Nanobody variants against a DUF2283 domain-containing protein

The nanobody covered a surface of the DUF2283 domain-containing protein made mostly of β-strands, where isoleucine and leucine side chains lay alongside several acidic residues. All structures and changes in binding described here were computed, and none was measured.

Target sequence: MRKIKYSKDVDILLIELSDKPIDYAEEEGQLIIHFSKEGEPVLIEILDAKDFIINSLSSLLKEEEVIIP

Starting nanobody: DVQLVESGGGLVQPGGSLRLSCAASGFTFSTYAMSWFRQAPGKEREFIGAISEYGGTAYYAVSEKGRFTISRDNSKNTLYLQMNSLRPEDTAVYYCAASQFFAGSFDEEDLNYWGQGTLVTVSS

Co-folded model of the target and the binder:
């Protein structure tokens, strides 16, 4: 079951990919990815999520003018 | 058996510095995010800061900006809190805590393990 949660106070986006127990993690830049013992991704944490999302959308939409409040 | 054991607390003068340690055993330390909390007499326990599993990111409560530094040494299974410019208001029992994911280290409901605490007293 997939769930997306946003932790407003710390600006972290959580993406739950599996119900399996977390065994280990890898950190890369703004991402922390948690894996099961079998190596399946279980949970993704995206740090500084507002900036990550805005920057990602801006890259995809750079041919368009977008007014960000 | 999982244990988190804080140490390094004691009496310190205002303006002084203190380094707290949290020794972990009974679980794979490098797979847990770690955090520090404190509880002053008569007050609710409050979040101080958290550090990711490999130490790539640390977050701090706004009120402690610039005075406290969280670090960890996964080879020694130890979490640290360096406290500088201490004030009487910092007098509290300091707790370390562990969560399986970084966002969970900020909220008590998502914490898997807690230490028993070490007392820090800041007084003349």

Residues are numbered sequentially along each chain, not by an antibody scheme, and belong to the nanobody unless marked as the target's. At the start, CDR1 rested on target Y24, while CDR2 hydrogen-bonded to target A25 and E27 and reached target V10 and L47. In CDR3, F101, F102, A103 and F106 covered target V10, I12, L14, I32, H34, L43, E45 and L47. Each variant was made from, and compared with, the best design so far, called the incumbent.

G55→V, A103→L and F106→L together weakened predicted binding. G55 had only grazed target E27, while A103 had sat against target I12 and L14, and F106 against target V10 and I12. The variant could not be placed reliably on the target, so its contacts were unknown and no one mutation could be blamed.

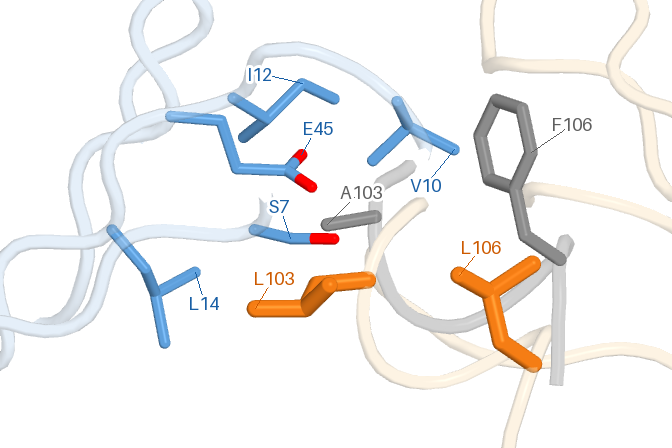
A103→L and F106→L near target V10, I12 and L14, with old side chains in gray, new ones in orange and target residues in blue. Only one of the repeated predictions is pictured each time, with dashes for its possible hydrogen bonds; some don't hold up in repeat predictions, and the text doesn't count them.

With S52→T and A103→R, predicted binding was much weaker. S52 had hydrogen-bonded to target E27, and A103 had made a backbone hydrogen bond to target E45. No dependable complex emerged, but a long, charged arginine plausibly fitted poorly where a methyl group had met hydrophobic side chains.

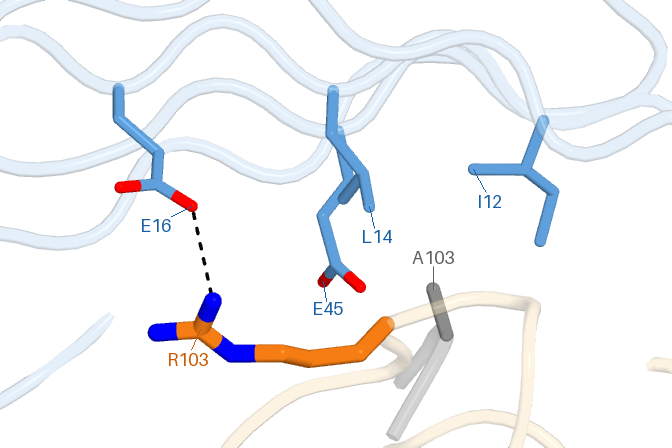
A103→R with target I12, L14, E16 and E45.

The combination of Y54→K, F101→P and A103→R gave weaker predicted binding. Y54 had bonded to target A25 and E27, and F101 had lain against target L14, H34, L43 and E45. Proline removes both an aromatic ring and a backbone NH, which may have disturbed CDR3, although the variant's position was too uncertain to tell.

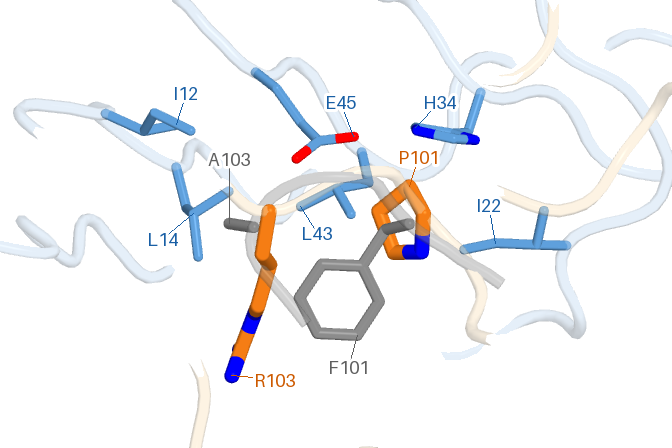
F101→P and A103→R, laid onto the earlier design's pose, with target I12, L14, H34, L43 and E45.

Predicted binding also fell with S52→T, A103→L and N112→D. N112 in CDR3 had made no lasting contact, whereas the other two positions were in the interface. The model settled on no clear arrangement, so crowding of target I12 and L14 by the leucine was only a possibility.

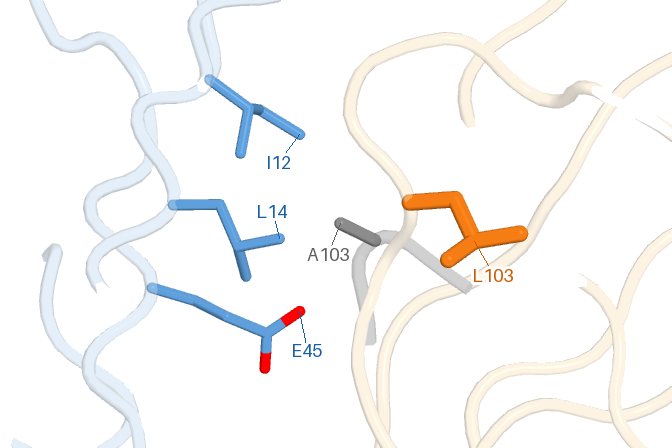
A103→L with target I12, L14 and E45.

T57→D, on its own, made predicted binding weaker. This CDR2 threonine had leaned on target L47. The new contacts could not be established, but a carboxylate is costly to strip of water, and a neighbouring leucine would probably offer nothing in return.

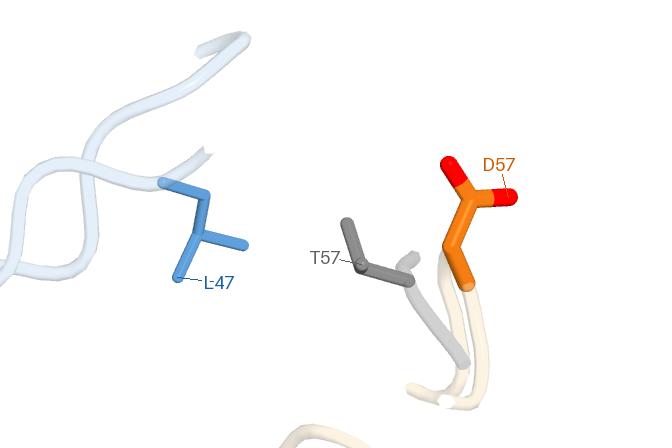
T57→D beside target L47.

S52→T, on its own, made predicted binding stronger. Threonine kept serine's hydrogen bond to target E27 and added packing against target E27 and I32, suggesting that its extra methyl group filled a small space while the hydroxyl went on doing the same job. Elsewhere, Y54 gained contact with target E26 and F101 lost contact with target L14. This variant became the incumbent. Its result also suggested that the earlier losses involving S52→T had come from the accompanying mutations.

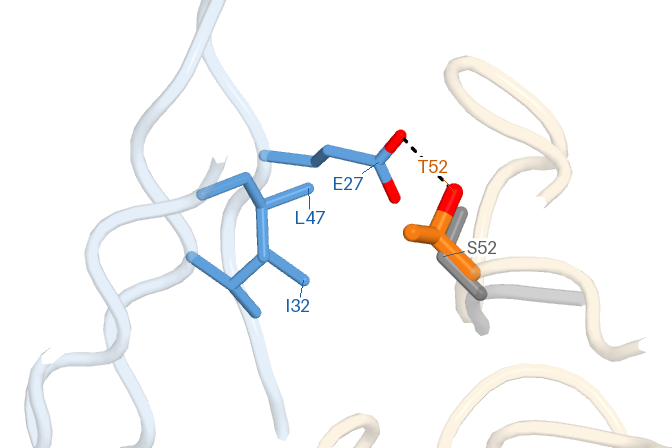
S52→T with target E27, I32 and L47.

Introducing F102→I, F106→A and D107→F left predicted binding far weaker. F102 had nestled among target I12, I32 and L47, with a backbone hydrogen bond to target E45. F106 had touched target V10, and D107 had no regular partner. Losing two rings probably left hydrophobic surface uncovered, though there was no trustworthy structure to confirm it.

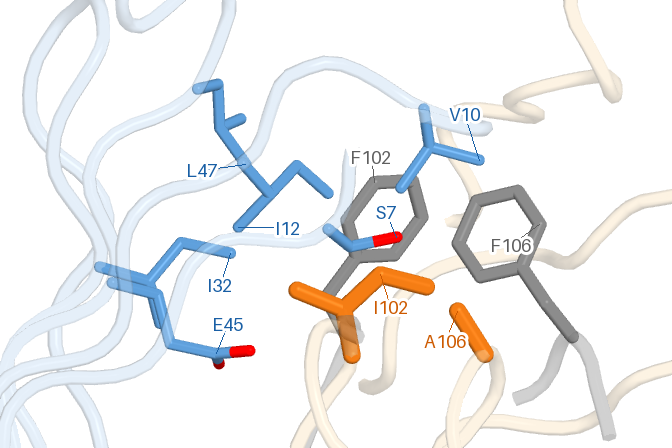
F102→I and F106→A with target V10, I12, I32, E45 and L47.

A103→F weakened predicted binding. The phenylalanine retained alanine's contacts with target I12 and L14 and its backbone bond to target E45, and also reached target K5, Y6 and S7. F106 picked up target I12 as well. The contacts therefore did not explain the loss. Accommodating the ring may have carried a cost, and a preference for a small residue here would agree with the earlier leucine and arginine variants.

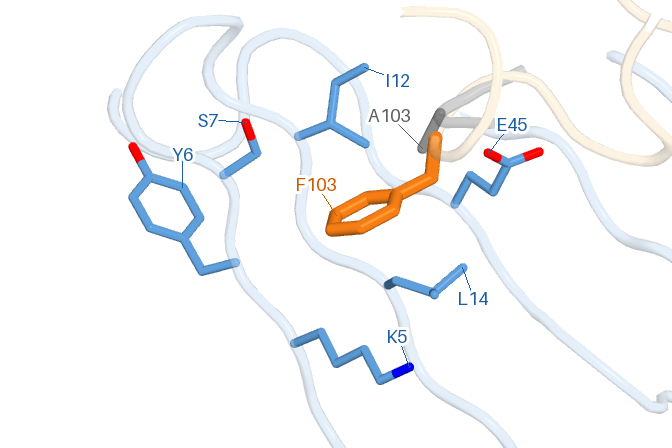
A103→F with target K5, Y6, S7, I12, L14 and E45.

Pairing E53→I with F102→W reduced predicted binding sharply. E53 had been close to the like charges of target E27 and E45, so a neutral residue might have been expected to help. Tryptophan may have been too large for the space among target I12, I32 and L47, but the complex was unresolved and the two effects could not be separated.

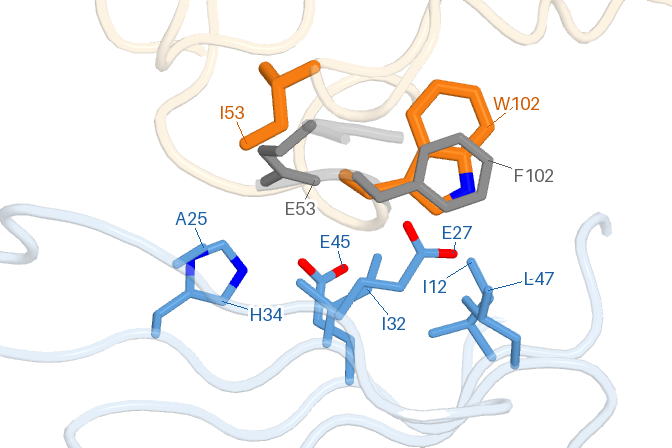
F102→W and E53→I with target I12, E27, I32, E45 and L47.

T57→S with D110→Y strengthened predicted binding. Serine only skimmed target E27 and L47, where threonine had packed against the leucine, and position 110 in CDR3 had no consistent contact before or after. The contacts offered no explanation for the gain, and neither mutation could be credited alone. Both joined T52 in the new incumbent.

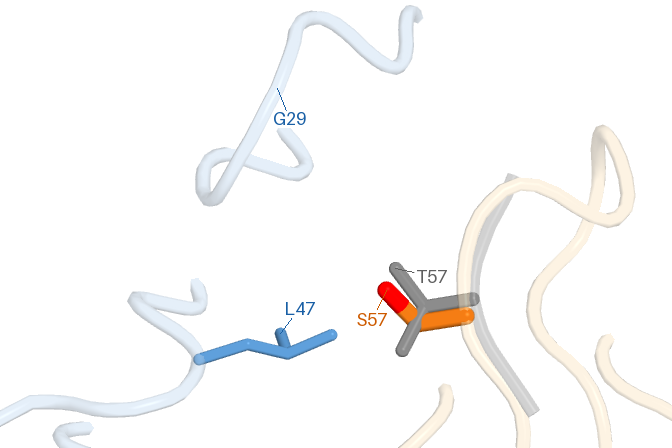
T57→S with target G29 and L47.

After F101→Y and F102→L, predicted binding was much weaker. F101 had fitted against target H34, L43 and E45, and F102 against target I12, I32 and L47. Both changes look conservative, one adding a hydroxyl and the other exchanging a ring for a branched chain, yet the variant found no convincing placement. This surface seemed to require a particular shape as well as hydrophobicity.

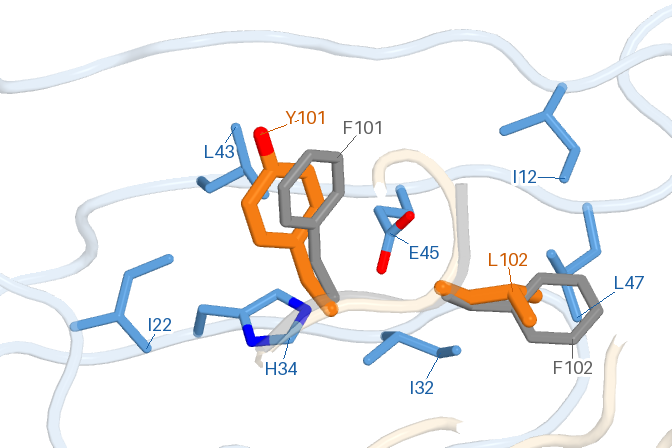
F101→Y and F102→L with target I12, I32, H34, L43, E45 and L47.

Y54→K, F102→I and F106→N brought a large drop in predicted binding. The original residues had engaged target A25 and E27, the hydrophobic cluster around target I32, and target V10, respectively. The new geometry was uncertain, but the result resembled the earlier loss of the same two CDR3 rings.

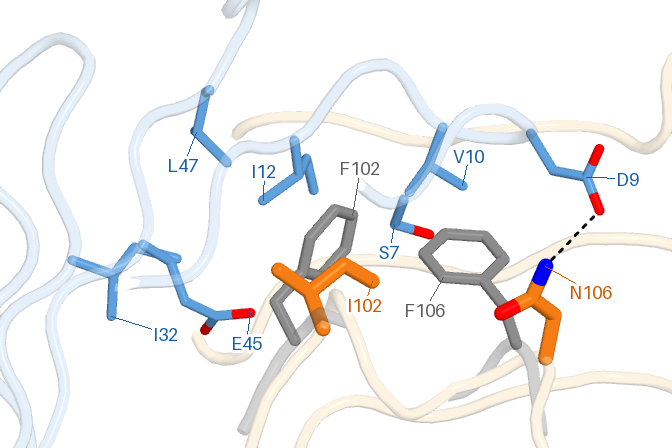
F102→I and F106→N with target V10, I12, I32, E45 and L47.

The variant carrying E53→A, Y54→K and F106→N was predicted to bind far more weakly. E53 and Y54 had both made backbone hydrogen bonds to target E27, and F106 had covered target V10. With no reliable model of the complex, the cause remained open, although keeping F102 was evidently not enough to sustain the interface.

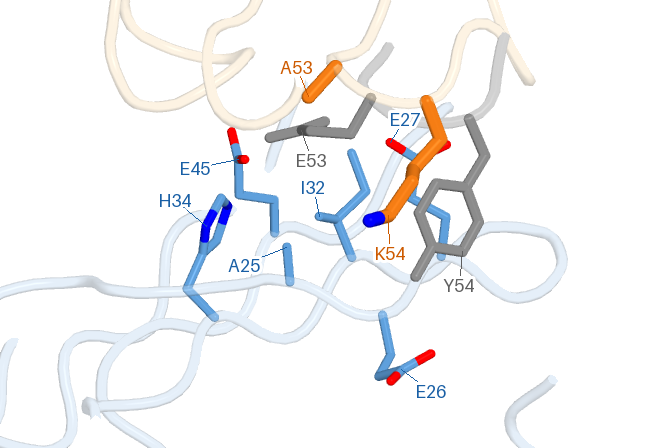
Y54→K and E53→A with target A25, E26, E27 and E45.

The variant carrying T31→N, Y54→K and G56→H was predicted to bind more strongly. In CDR1, N31 stayed against target Y24 and added a hydrogen bond to the backbone of target D23. K54 preserved tyrosine's bonds to target A25 and E27, along with its packing on the glutamate. H56 replaced glycine's backbone bond to target E27 with a side-chain bond and packing, and E53 regained contact with target A25.

The added bonding and a positive charge near an acidic strand could each have helped, but none of the mutations was isolated. Lysine at position 54, previously seen only in losing combinations, was at least tolerated. All three mutations passed into the incumbent.

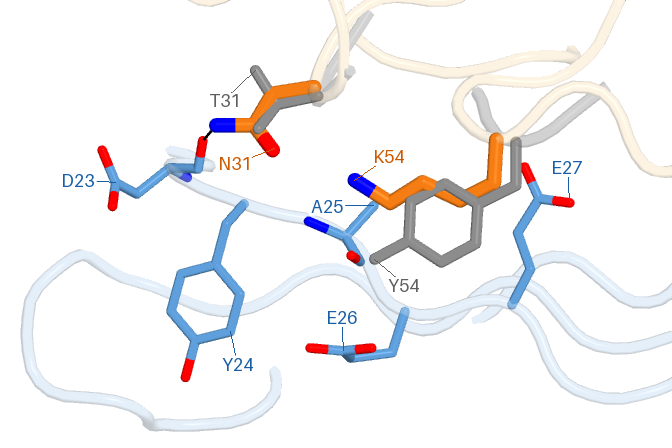
Y54→K and T31→N with target D23, Y24, A25, E26 and E27.

G55→S left predicted binding essentially unchanged. Serine, like glycine, hardly met target E27, and H56 lost its hydrogen bond to that residue. A small side chain was apparently acceptable here, and the histidine's bond may not have been critical. The incumbent kept its glycine.

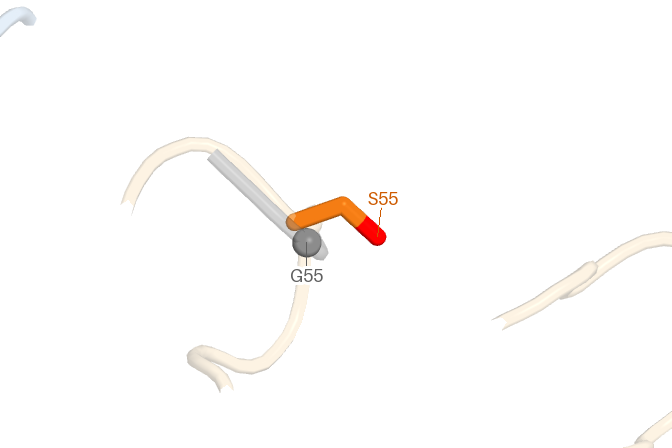
G55→S, with no target residue near enough to be drawn.

G55→P made predicted binding much weaker. Contact with target E27 was marginal before and after, so it did not account for the difference. Since serine had been tolerated, a likely cause was proline's restricted backbone, which may not have suited the bend of CDR2.

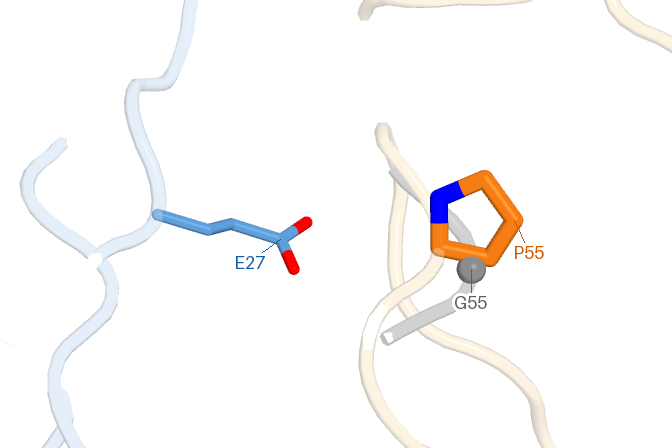
G55→P beside target E27.

Predicted binding fell steeply with K54→R and G55→T. T55 gained packing and hydrogen bonds with target E27, but its neighbours gave up a good deal. R54 retained only the backbone bond to that glutamate and no longer bonded to target A25, E53 also came away from target A25, and H56 lost its hold on target E27. Better contact at one position seemed to have come at the expense of the whole loop's fit.

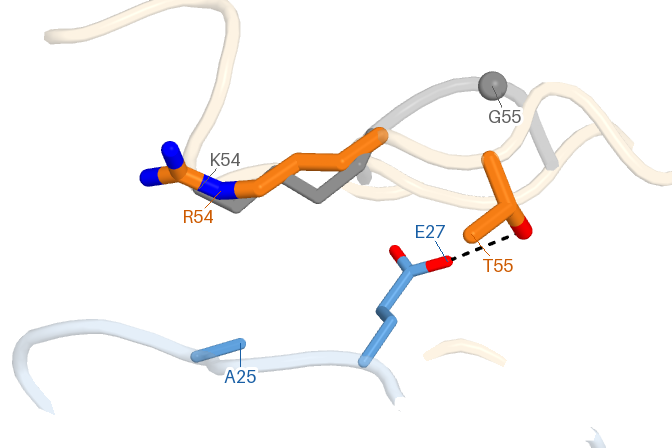
K54→R and G55→T with target A25 and E27.

Y59→T together with F106→Y gave weaker predicted binding. Both original rings had pressed on target V10. Y106 still did, whereas the shorter T59 in CDR2 made no sustained contact. That lost packing was the simplest explanation, though a penalty from the new hydroxyl at position 106 could not be excluded.

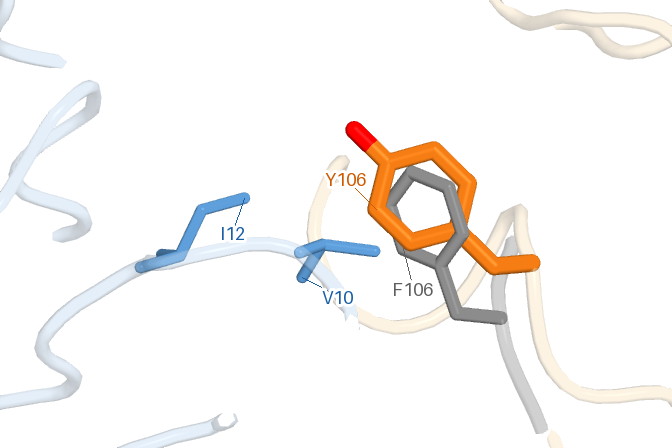
F106→Y with target V10 and I12.

N31→S, E53→S and E108→P lowered predicted binding. S31 kept the bond to the backbone of target D23 but no longer rested on target Y24. S53 removed a repulsive charge and added a hydrogen bond to target E27, while giving up contact with target A25. Position 108 in CDR3 had no stable contact in either form. The lost packing may have outweighed the electrostatic relief, or proline may have altered the loop.

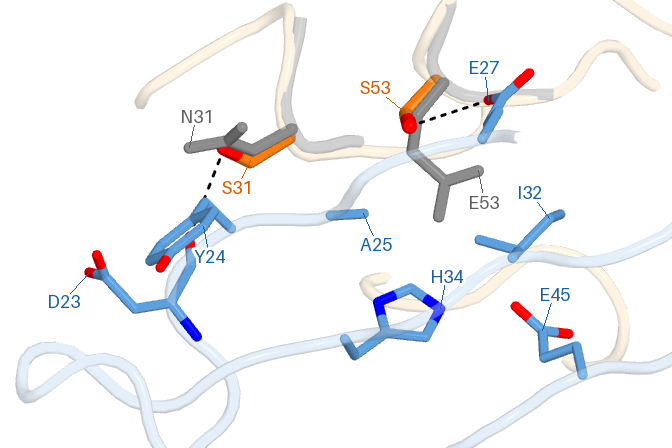
E53→S and N31→S with target D23, Y24, A25, E27 and E45.

The best design overall carried T31→N, S52→T, Y54→K, G56→H, T57→S and D110→Y. Its predicted binding was far stronger than that of the start, and its interface was modelled with confidence.

Best design: DVQLVESGGGLVQPGGSLRLSCAASGFTFSNYAMSWFRQAPGKEREFIGAITEKGHSAYYAVSEKGRFTISRDNSKNTLYLQMNSLRPEDTAVYYCAASQFFAGSFDEEYLNYWGQGTLVTVSS

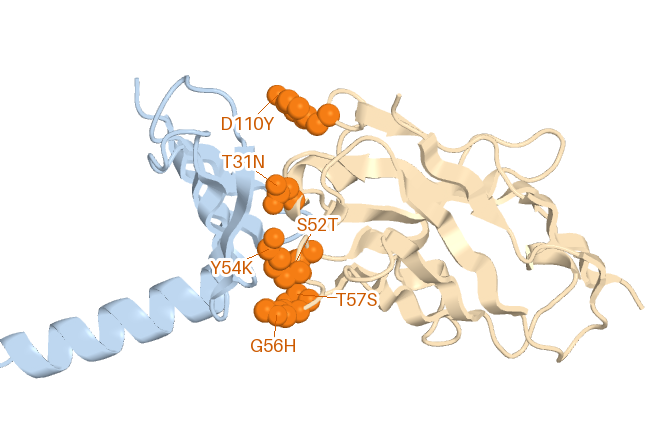
The whole final complex, with the target in pale blue, the nanobody in pale orange and side chains that differ from the start as orange spheres.

The predictions favored a binder that covered the target's hydrophobic strands with two phenylalanines and a small neighbour: F101 on target H34, L43 and E45, F102 among target I12, I32 and L47, and A103 on target I12 and L14. The backbones of F102 and A103 bonded to target E45, and the rings of Y59 and F106 covered target V10. Along the acidic stretch, the preferred residues combined hydrogen bonding with packing: N31 at target D23 and Y24, T52 at target E27 and I32, K54 at target A25 and E27, and H56 at target E27. E53 stayed against target A25 despite its charge, and Q100 bonded to the backbone of target I22.

Single mutations gave the clearest guidance, favoring threonine over serine at binder position 52 and glycine or serine at 55, and arguing against proline at 55, aspartate at 57 and a bulky ring at 103. Every variant that replaced F101, F102 or F106 also had weaker predicted binding, though always alongside other mutations. Overall, the predictions favored keeping those rings and adding contacts in ways that preserved the fit of the surrounding loop.